# Fitting a nanobody to an acidic site on a DUF5615 protein

An aspartate sits directly beside a phenylalanine in a short helix of the target, a DUF5615 domain-containing protein from the Patescibacteria group. The pairing is typical of the site, where acidic side chains border a hydrophobic patch.

Target sequence: MTLFLLDENLSPHLAIWLRHLGYAAKVARETNLKGRSDEDVVRWAQKHKAVILTSDLDFGEFFYGKSLGAFGVIILRSRSQGIDSFKKILKTLHAGKVLKDKRLISSLLVADENNYRWRKFNIE

Starting nanobody (VHH): EVQLQASGGGLVQAGGSLRLSCAASGRTSSIAIAAWFRQAPGKEREFVTAIKLRTGRTSYTDSVKGRFTISRDNAKNTVYLEMNSLKPEDTAVYYCATKLSLFGGSEFSPSSYNYWGQGTQVTVSS

The two are predicted to dock like this:
């Protein structure tokens, strides 16, 4: 069962909705990560085999560095930044069985309402 | 922890320029975002601009776009705000703030920032 760690910027209702789909989900405020660095967030995700959910594109650029090792993140891209748009993206990924893919814990996935792309941590 | 010292405020006539500085000390290597907020008397603290320190990507509130420029000097652990074409509406106490993470809240929200400077007064006379 995939565990998601949601950026505090994302609605907590999104975590509830993911749980209804059969996934584990935590928002940042439900952890000891408030006030911690990005390195601490990545280490938490690695320890718990969690996939980070965020809407911040720079999160992907930050984590291409090799000093932290492999970790999983999905960047949700939407013009509206509304919960319905994010649900639509995740629903599509769920239907395609992407959210259960074992590669997620070591991959960067960038997704919008129409498309998604895999970026593996170890870039060729 | 991180300590922030804002400076460079003052009194200036409309149309004038000021440069604010925000010097960081302490555990500065973990800072992900630096920002400027401002608060006019009787108003809520509002977002002005931010810079993501690793990438240099910037953001601005609409009312300052084209007039204000945020920049960084990573060697000095200092962030600057160049303010041009100042208007009386820019009169406020300006605060610098830092976030340790891209994770955990909007760069536009004061509540998402971990550390705050004491502020510097900017007064723009008409």
């Amino acid at each position: 069962m995939t565990l998601f760690l949601l950026d505090e910027n994302l609605s907590p209702h999104l975590a509830i909705w993911l749980r209804h789909l059969g996934y584990a989900a935590k928002v940042a405020r439900e952890t000891n990560l408030k006030g911690r660095s990005d390195e601490d967030v990545v280490r938490w995700a690695q320890k718990h085999k969690a996939v980070i959910l965020t809407s911040d594109l720079d999160f992907g650029e930050f984590f291409y560095g090799k000093s932290l090792g492999a970790f999983g993140v999905i960047i949700l891209r939407s013009r509206s930044q509304g919960i319905d748009s994010f649900k639509k993206i995740l629903k599509t990924l769920h239907a395609g069985k992407v959210l259960k893919d074992k590669r997620l814990i070591s991959s960067l996935l960038v997704a919008d309402e129409n498309n998604y792309r895999w970026r593996k941590f170890n870039i060729e | 922890e991180v300590q922030l010292q804002a400076s460079g405020g003052g009194l200036v006539q409309a149309g004038g320029s000021l440069r604010l500085s925000c010097a960081a000390s302490g555990r500065t290597s973990s800072i992900a975002i630096a920002a400027w907020f401002r608060q006019a008397p009787g108003k809520e603290r509002e977002f002005v601009t931010a810079i993501k320190l690793r990438t240099g990507r910037t953001s601005y509130t609409d009312s300052v776009k084209g007039r204000f420029t945020i920049s960084r000097d990573n060697a000095k652990n200092t962030v600057y705000l160049e303010m041009n074409s100042l208007k009386p509406e820019d009169t406020a106490v300006y605060y610098c703030a830092t976030k340790l993470s891209l994770f955990g809240g909007s760069e536009f929200s004061p509540s998402s920032y971990n550390y705050w400077g004491q502020g510097t007064q900017v007064t723009v006379s008409s």

Nothing here is measured in a lab: structures and outcomes alike are computer predictions. Residues are numbered sequentially along each chain, with no antibody numbering scheme.

At the start, the binder's CDR2 lies by that aspartate, the target's D58, while CDR3 reaches its neighbour F59 and the target's D7, S37 and D38. Each round edits the incumbent, the best design so far.

## Round 1: F103I

The binder's F103, in CDR3, rests against the target's L5, L6, D7, A28, V41, I52 and F59. Is isoleucine here predicted to enhance affinity, harm it or leave it unchanged?

It enhances predicted affinity, and F103I joins the incumbent. I103 keeps the contacts with D7, V41 and F59 and adds a backbone hydrogen bond with the target's E8. The binder's R54 gains a salt bridge to the target's E39, while its S101 and G104 lose some contact with D38 and D7, respectively. A smaller hydrophobic side chain may let the loop settle more comfortably.

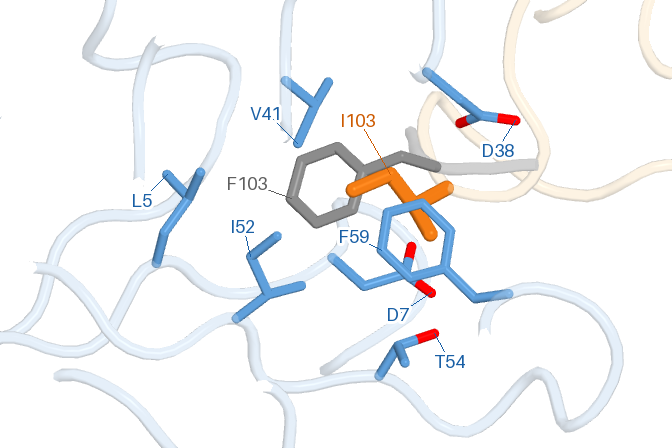
F103I is shown with the old side chain in gray, the new one in orange and target residues, including D7, V41 and F59, in blue. Here and below, any dashes link polar atoms that lie close in one sampled model; a bond that most other predictions lack is treated as absent in the text.

## Round 2: L102H

The binder's L102, also in CDR3, nestles against the target's D38, D58 and F59, and its backbone hydrogen-bonds to D38. Does L102H outperform the incumbent in predicted binding?

No, it falls far short and is dropped. The variant has no reliable placement on the target, so its contacts are unknown. A polar ring is plausibly a poor substitute for leucine against F59.

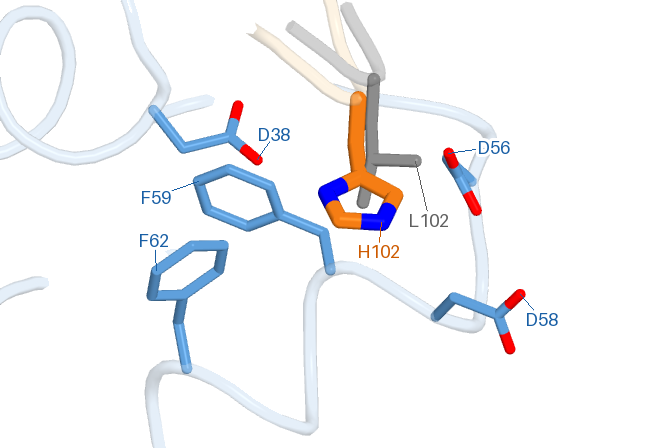
L102H is shown with the target's D38, D56, D58, F59 and F62.

## Round 3: L102E

Glutamate now replaces the same leucine, amid the target's D38, D58 and F59. Which way, if any, does predicted binding move?

It moves sharply downward, so leucine stays. The modelled complex is again too uncertain to read. Glutamate would probably bring negative charge between the aspartates while giving up hydrophobic contact.

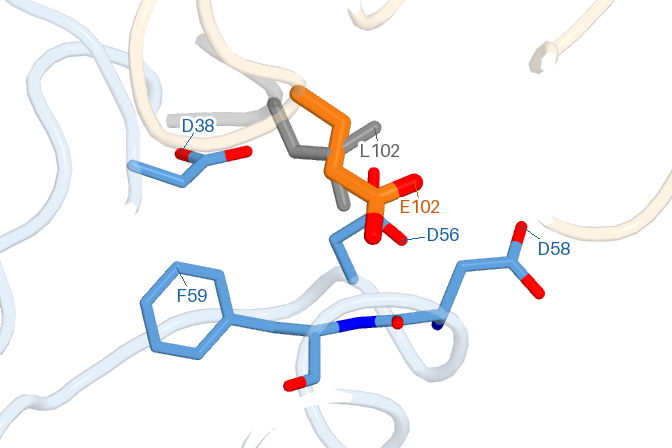
L102E is laid onto the earlier design's pose beside the target's D38, D56, D58 and F59.

## Round 4: G105H

The binder's G105, in CDR3, hydrogen-bonds through its backbone to the target's N9. How would you classify the predicted effect of histidine here?

It is detrimental, and glycine is kept. H105 only grazes the target's E8 and N9. The binder's G104 picks up backbone bonds to D7 and N9, but I103 loses its bond with E8. The loop may rely on glycine's flexibility to align its backbone with the target.

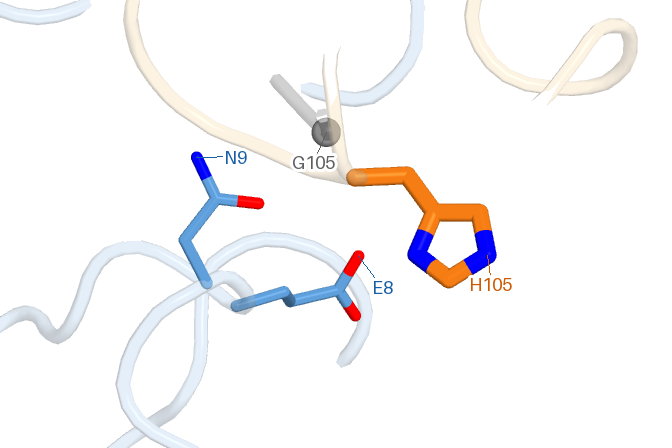
G105H is shown with the target's E8 and N9.

## Round 5: K52T

The binder's K52, in CDR2, forms salt bridges with the target's D56 and D58 and lies against D58. Is K52T predicted to beat the incumbent?

No, it does far worse and is discarded. T52 hardly reaches D58. The binder's R57 gains a salt bridge to D56, but R54 loses those to the target's D38 and E39. Short, neutral threonine apparently cannot replace a long, positive side chain at this acidic pair.

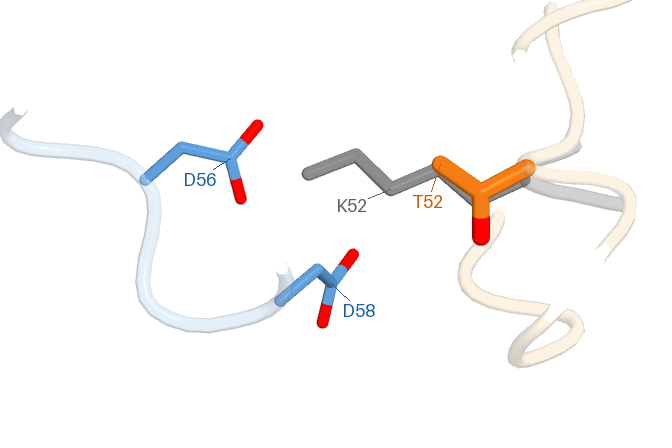
K52T is shown with the target's D56 and D58.

## Round 6: I103D

The binder's I103 touches the target's D7, V41 and F59 and shares a backbone hydrogen bond with E8. In what direction, if any, does aspartate shift predicted binding?

It shifts it steeply downward, and isoleucine remains. No trustworthy arrangement of the complex emerges. Burying a carboxylate beside V41 and F59, close to the acidic D7, is likely to be costly.

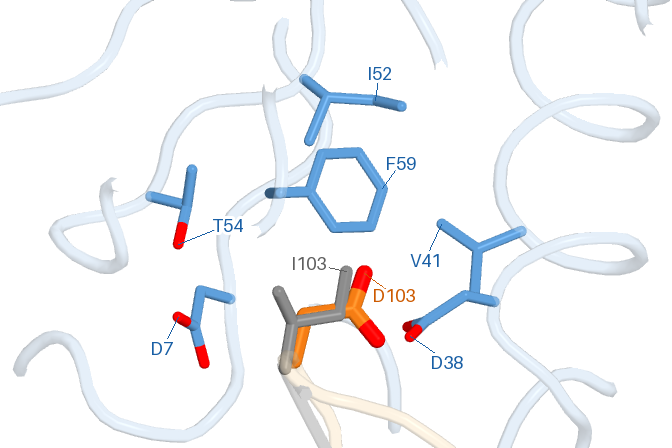
I103D is laid onto the earlier design's pose among the target's D7, D38, V41, I52, T54 and F59.

## Round 7: L102Y

Tyrosine takes the place of the binder's L102 against the target's D38, D58 and F59. Is the predicted effect enhancing, neutral or detrimental?

It is strongly detrimental, and the edit is set aside. How the variant would sit is unclear. Tyrosine offers plenty of hydrophobic surface, so its failure suggests that size and shape matter here too.

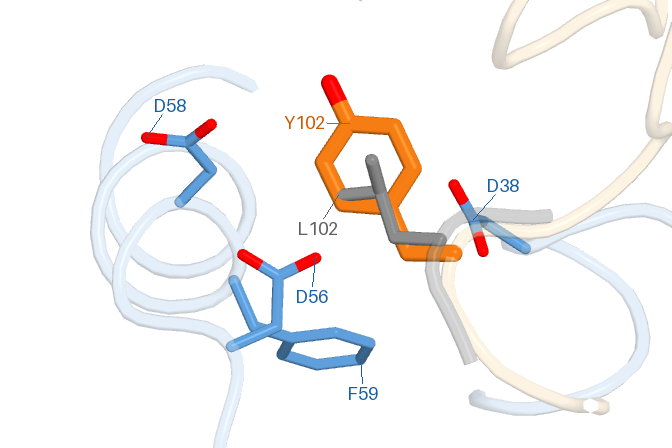
L102Y is shown with the target's D38, D56, D58 and F59.

## Round 8: L102K

This edit puts a positive charge where the binder's L102 meets the target's D38, D58 and F59. Does it improve on the incumbent's predicted binding?

No, it underperforms by a wide margin, and leucine stays. There is no dependable binding geometry to inspect. With histidine, glutamate, tyrosine and lysine all faring badly, the likely need is a compact nonpolar side chain, despite the surrounding acids.

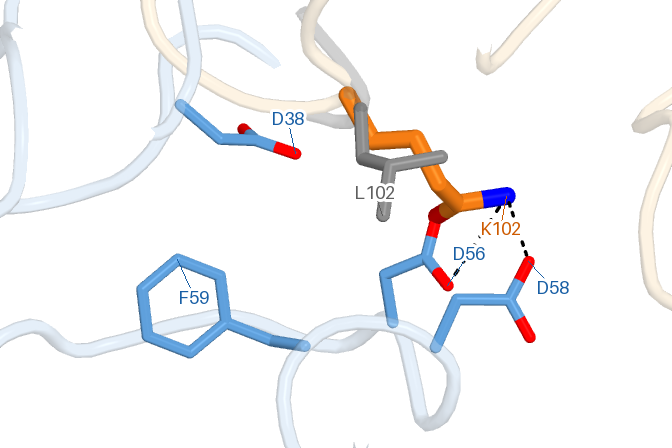
L102K is shown with the target's D38, D56, D58 and F59.

## Round 9: S29V

The binder's S29, in CDR1, makes no lasting contact with the target. Does valine move predicted binding up, down or neither?

There is no clear change, and the incumbent keeps serine. V29 also stays clear of the target, which probably explains the indifference.

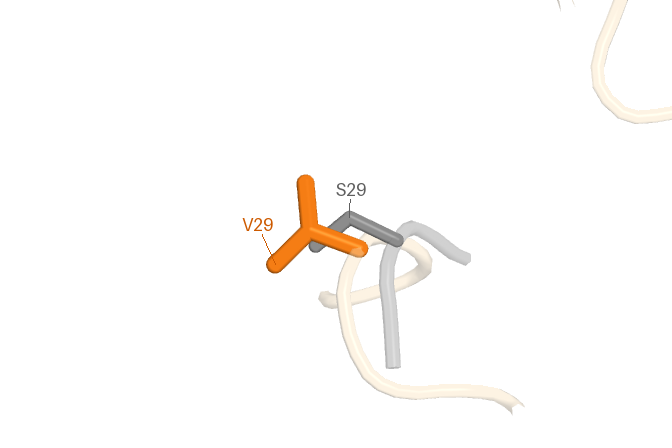
S29V is shown with no target residue close enough to draw.

## Round 10: S101H

The binder's S101, in CDR3, hydrogen-bonds to the target's D38. What kind of effect is histidine expected to have on affinity?

The predicted effect is severely detrimental, so serine is retained. The variant cannot be placed on the target with any certainty. A small hydroxyl suits a close approach to aspartate, and a ring may crowd that spot.

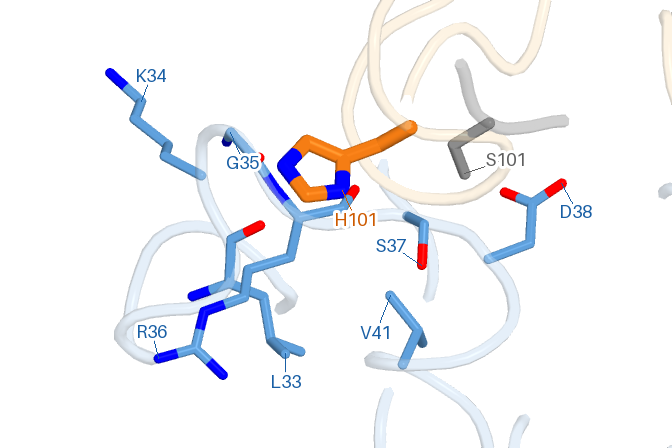
S101H is shown with the target's L33 through D38, along with V41.

## Round 11: S30E

The binder's S30, in CDR1, just brushes the target's S37 and E39. Does S30E outperform the incumbent in the predictions?

Yes, it does, and it is carried forward alongside F103I. E30 rests against S37 and hydrogen-bonds to it. Its longer reach seems to outweigh any repulsion from the target's nearby E39 and D40, perhaps because water screens charges at the rim of the interface.

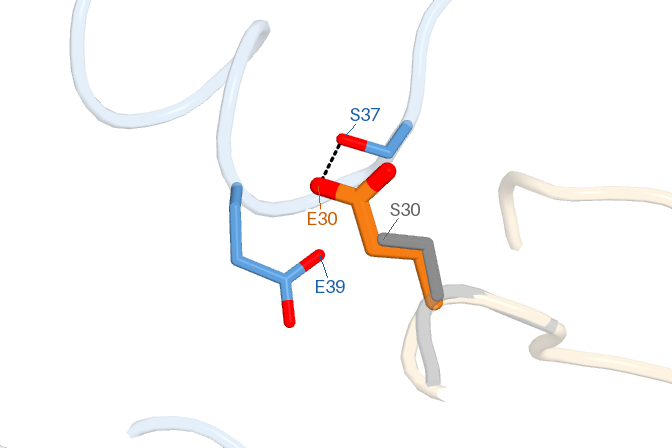
S30E is shown with the target's S37 and E39.

## Round 12: L100K

The binder's L100, in CDR3, leans on the target's S37 and makes a backbone hydrogen bond with D38. Which direction, if any, does predicted binding take with lysine?

It goes downward, and the edit is not kept. K100 preserves both contacts and adds a hydrogen bond to the backbone of the target's G35, while the binder's G105 gains one to E8. These contacts do not explain the decline.

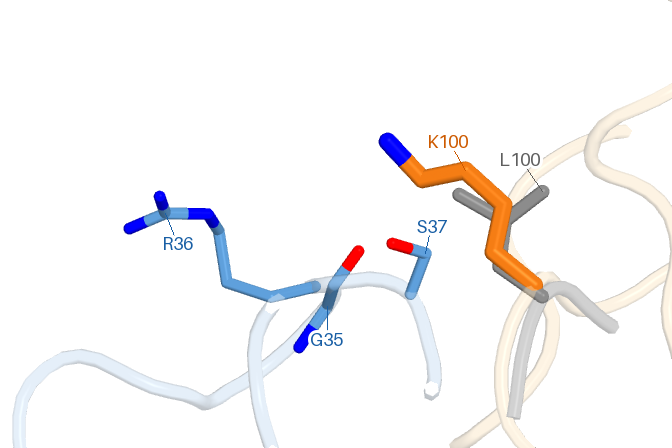
L100K is shown with the target's G35, R36 and S37.

## Round 13: K52R

Arginine replaces the binder's K52, the salt-bridge partner of the target's D56 and D58. Is this enhancing, neutral or detrimental for predicted affinity?

It is about neutral, so lysine stays. R52 makes the same salt bridges, and the binder's E30 gains contact with the target's E39. Taken with K52T, this suggests that reach and positive charge matter more than which basic residue supplies them.

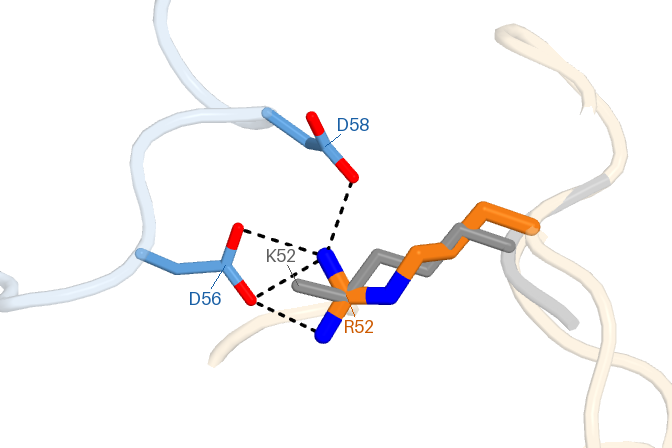
K52R is shown with the target's D56 and D58.

## Round 14: R57H

The binder's R57, in CDR2, lies against the target's D58 and forms a salt bridge with it. Is R57H predicted to bind better than the incumbent?

No, they perform alike, and arginine remains. H57 still touches D58 and trades the salt bridge for a hydrogen bond. That may suffice because the binder's K52 already supplies a countercharge.

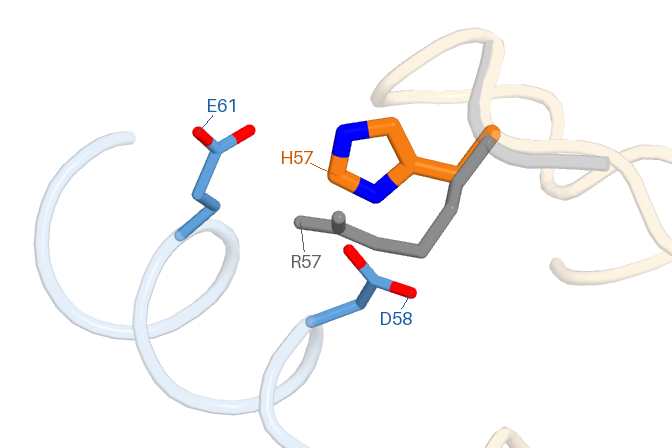
R57H is shown with the target's D58 and E61.

## Round 15: G104L

The binder's G104, in CDR3, makes only glancing contact with the target's D7 and E8. Does leucine send predicted binding upward, downward or neither?

It sends it strongly upward, and G104L joins the incumbent. L104 fits against the target's E8, L33, R36 and V41, probably filling a hollow that glycine leaves empty. The binder's E30 gains contact with E39, and G105 a backbone bond to E8. The gain comes despite the binder's I103 losing touch with V41, R54 its salt bridge to D38, and S106 its bond to N9.

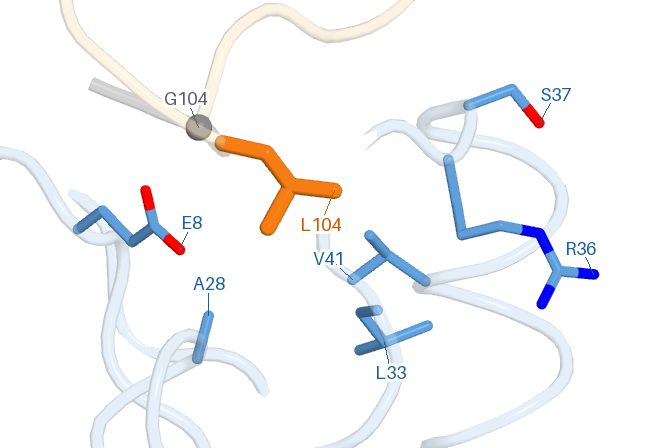
G104L is shown with the target's E8, A28, L33, R36, S37 and V41.

## The resulting design

The best design overall is S30E+F103I+G104L. It has a confidently modelled interface and is predicted to bind far better than the starting nanobody.

Final sequence: EVQLQASGGGLVQAGGSLRLSCAASGRTSEIAIAAWFRQAPGKEREFVTAIKLRTGRTSYTDSVKGRFTISRDNAKNTVYLEMNSLKPEDTAVYYCATKLSLILGSEFSPSSYNYWGQGTQVTVSS

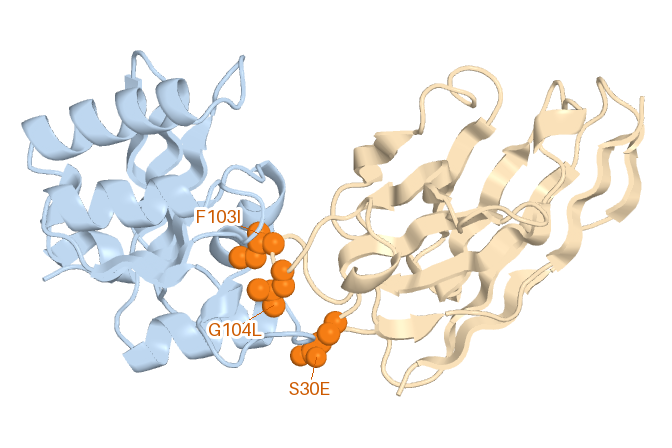
The final complex shows the target in pale blue, the binder in pale orange and the side chains that differ from the start as orange spheres.

## What this target wants from a binder

The predictions favor a run of aliphatic side chains in CDR3: L102 against the target's F59 and D38, I103 against F59 and D7, and L104 against L33 and V41. Small residues flank this run, with the binder's S101 hydrogen-bonding to D38 and G105 offering its backbone to E8 and N9. Leucine is preferred to lysine at binder position 100.

In CDR2, they favor lysine or arginine at position 52, facing the target's D56 and D58. Position 57 accepts arginine or histidine beside D58. In CDR1, glutamate at position 30 usefully reaches the target's S37, while position 29 takes serine or valine equally well.

They disfavor charged or ring-bearing replacements at binder position 102, aspartate at 103, histidine at 101 or 105, and a short neutral side chain at 52. Although the site is acidic, positive charge is not favored everywhere, so each side chain should be matched to its immediate neighbours.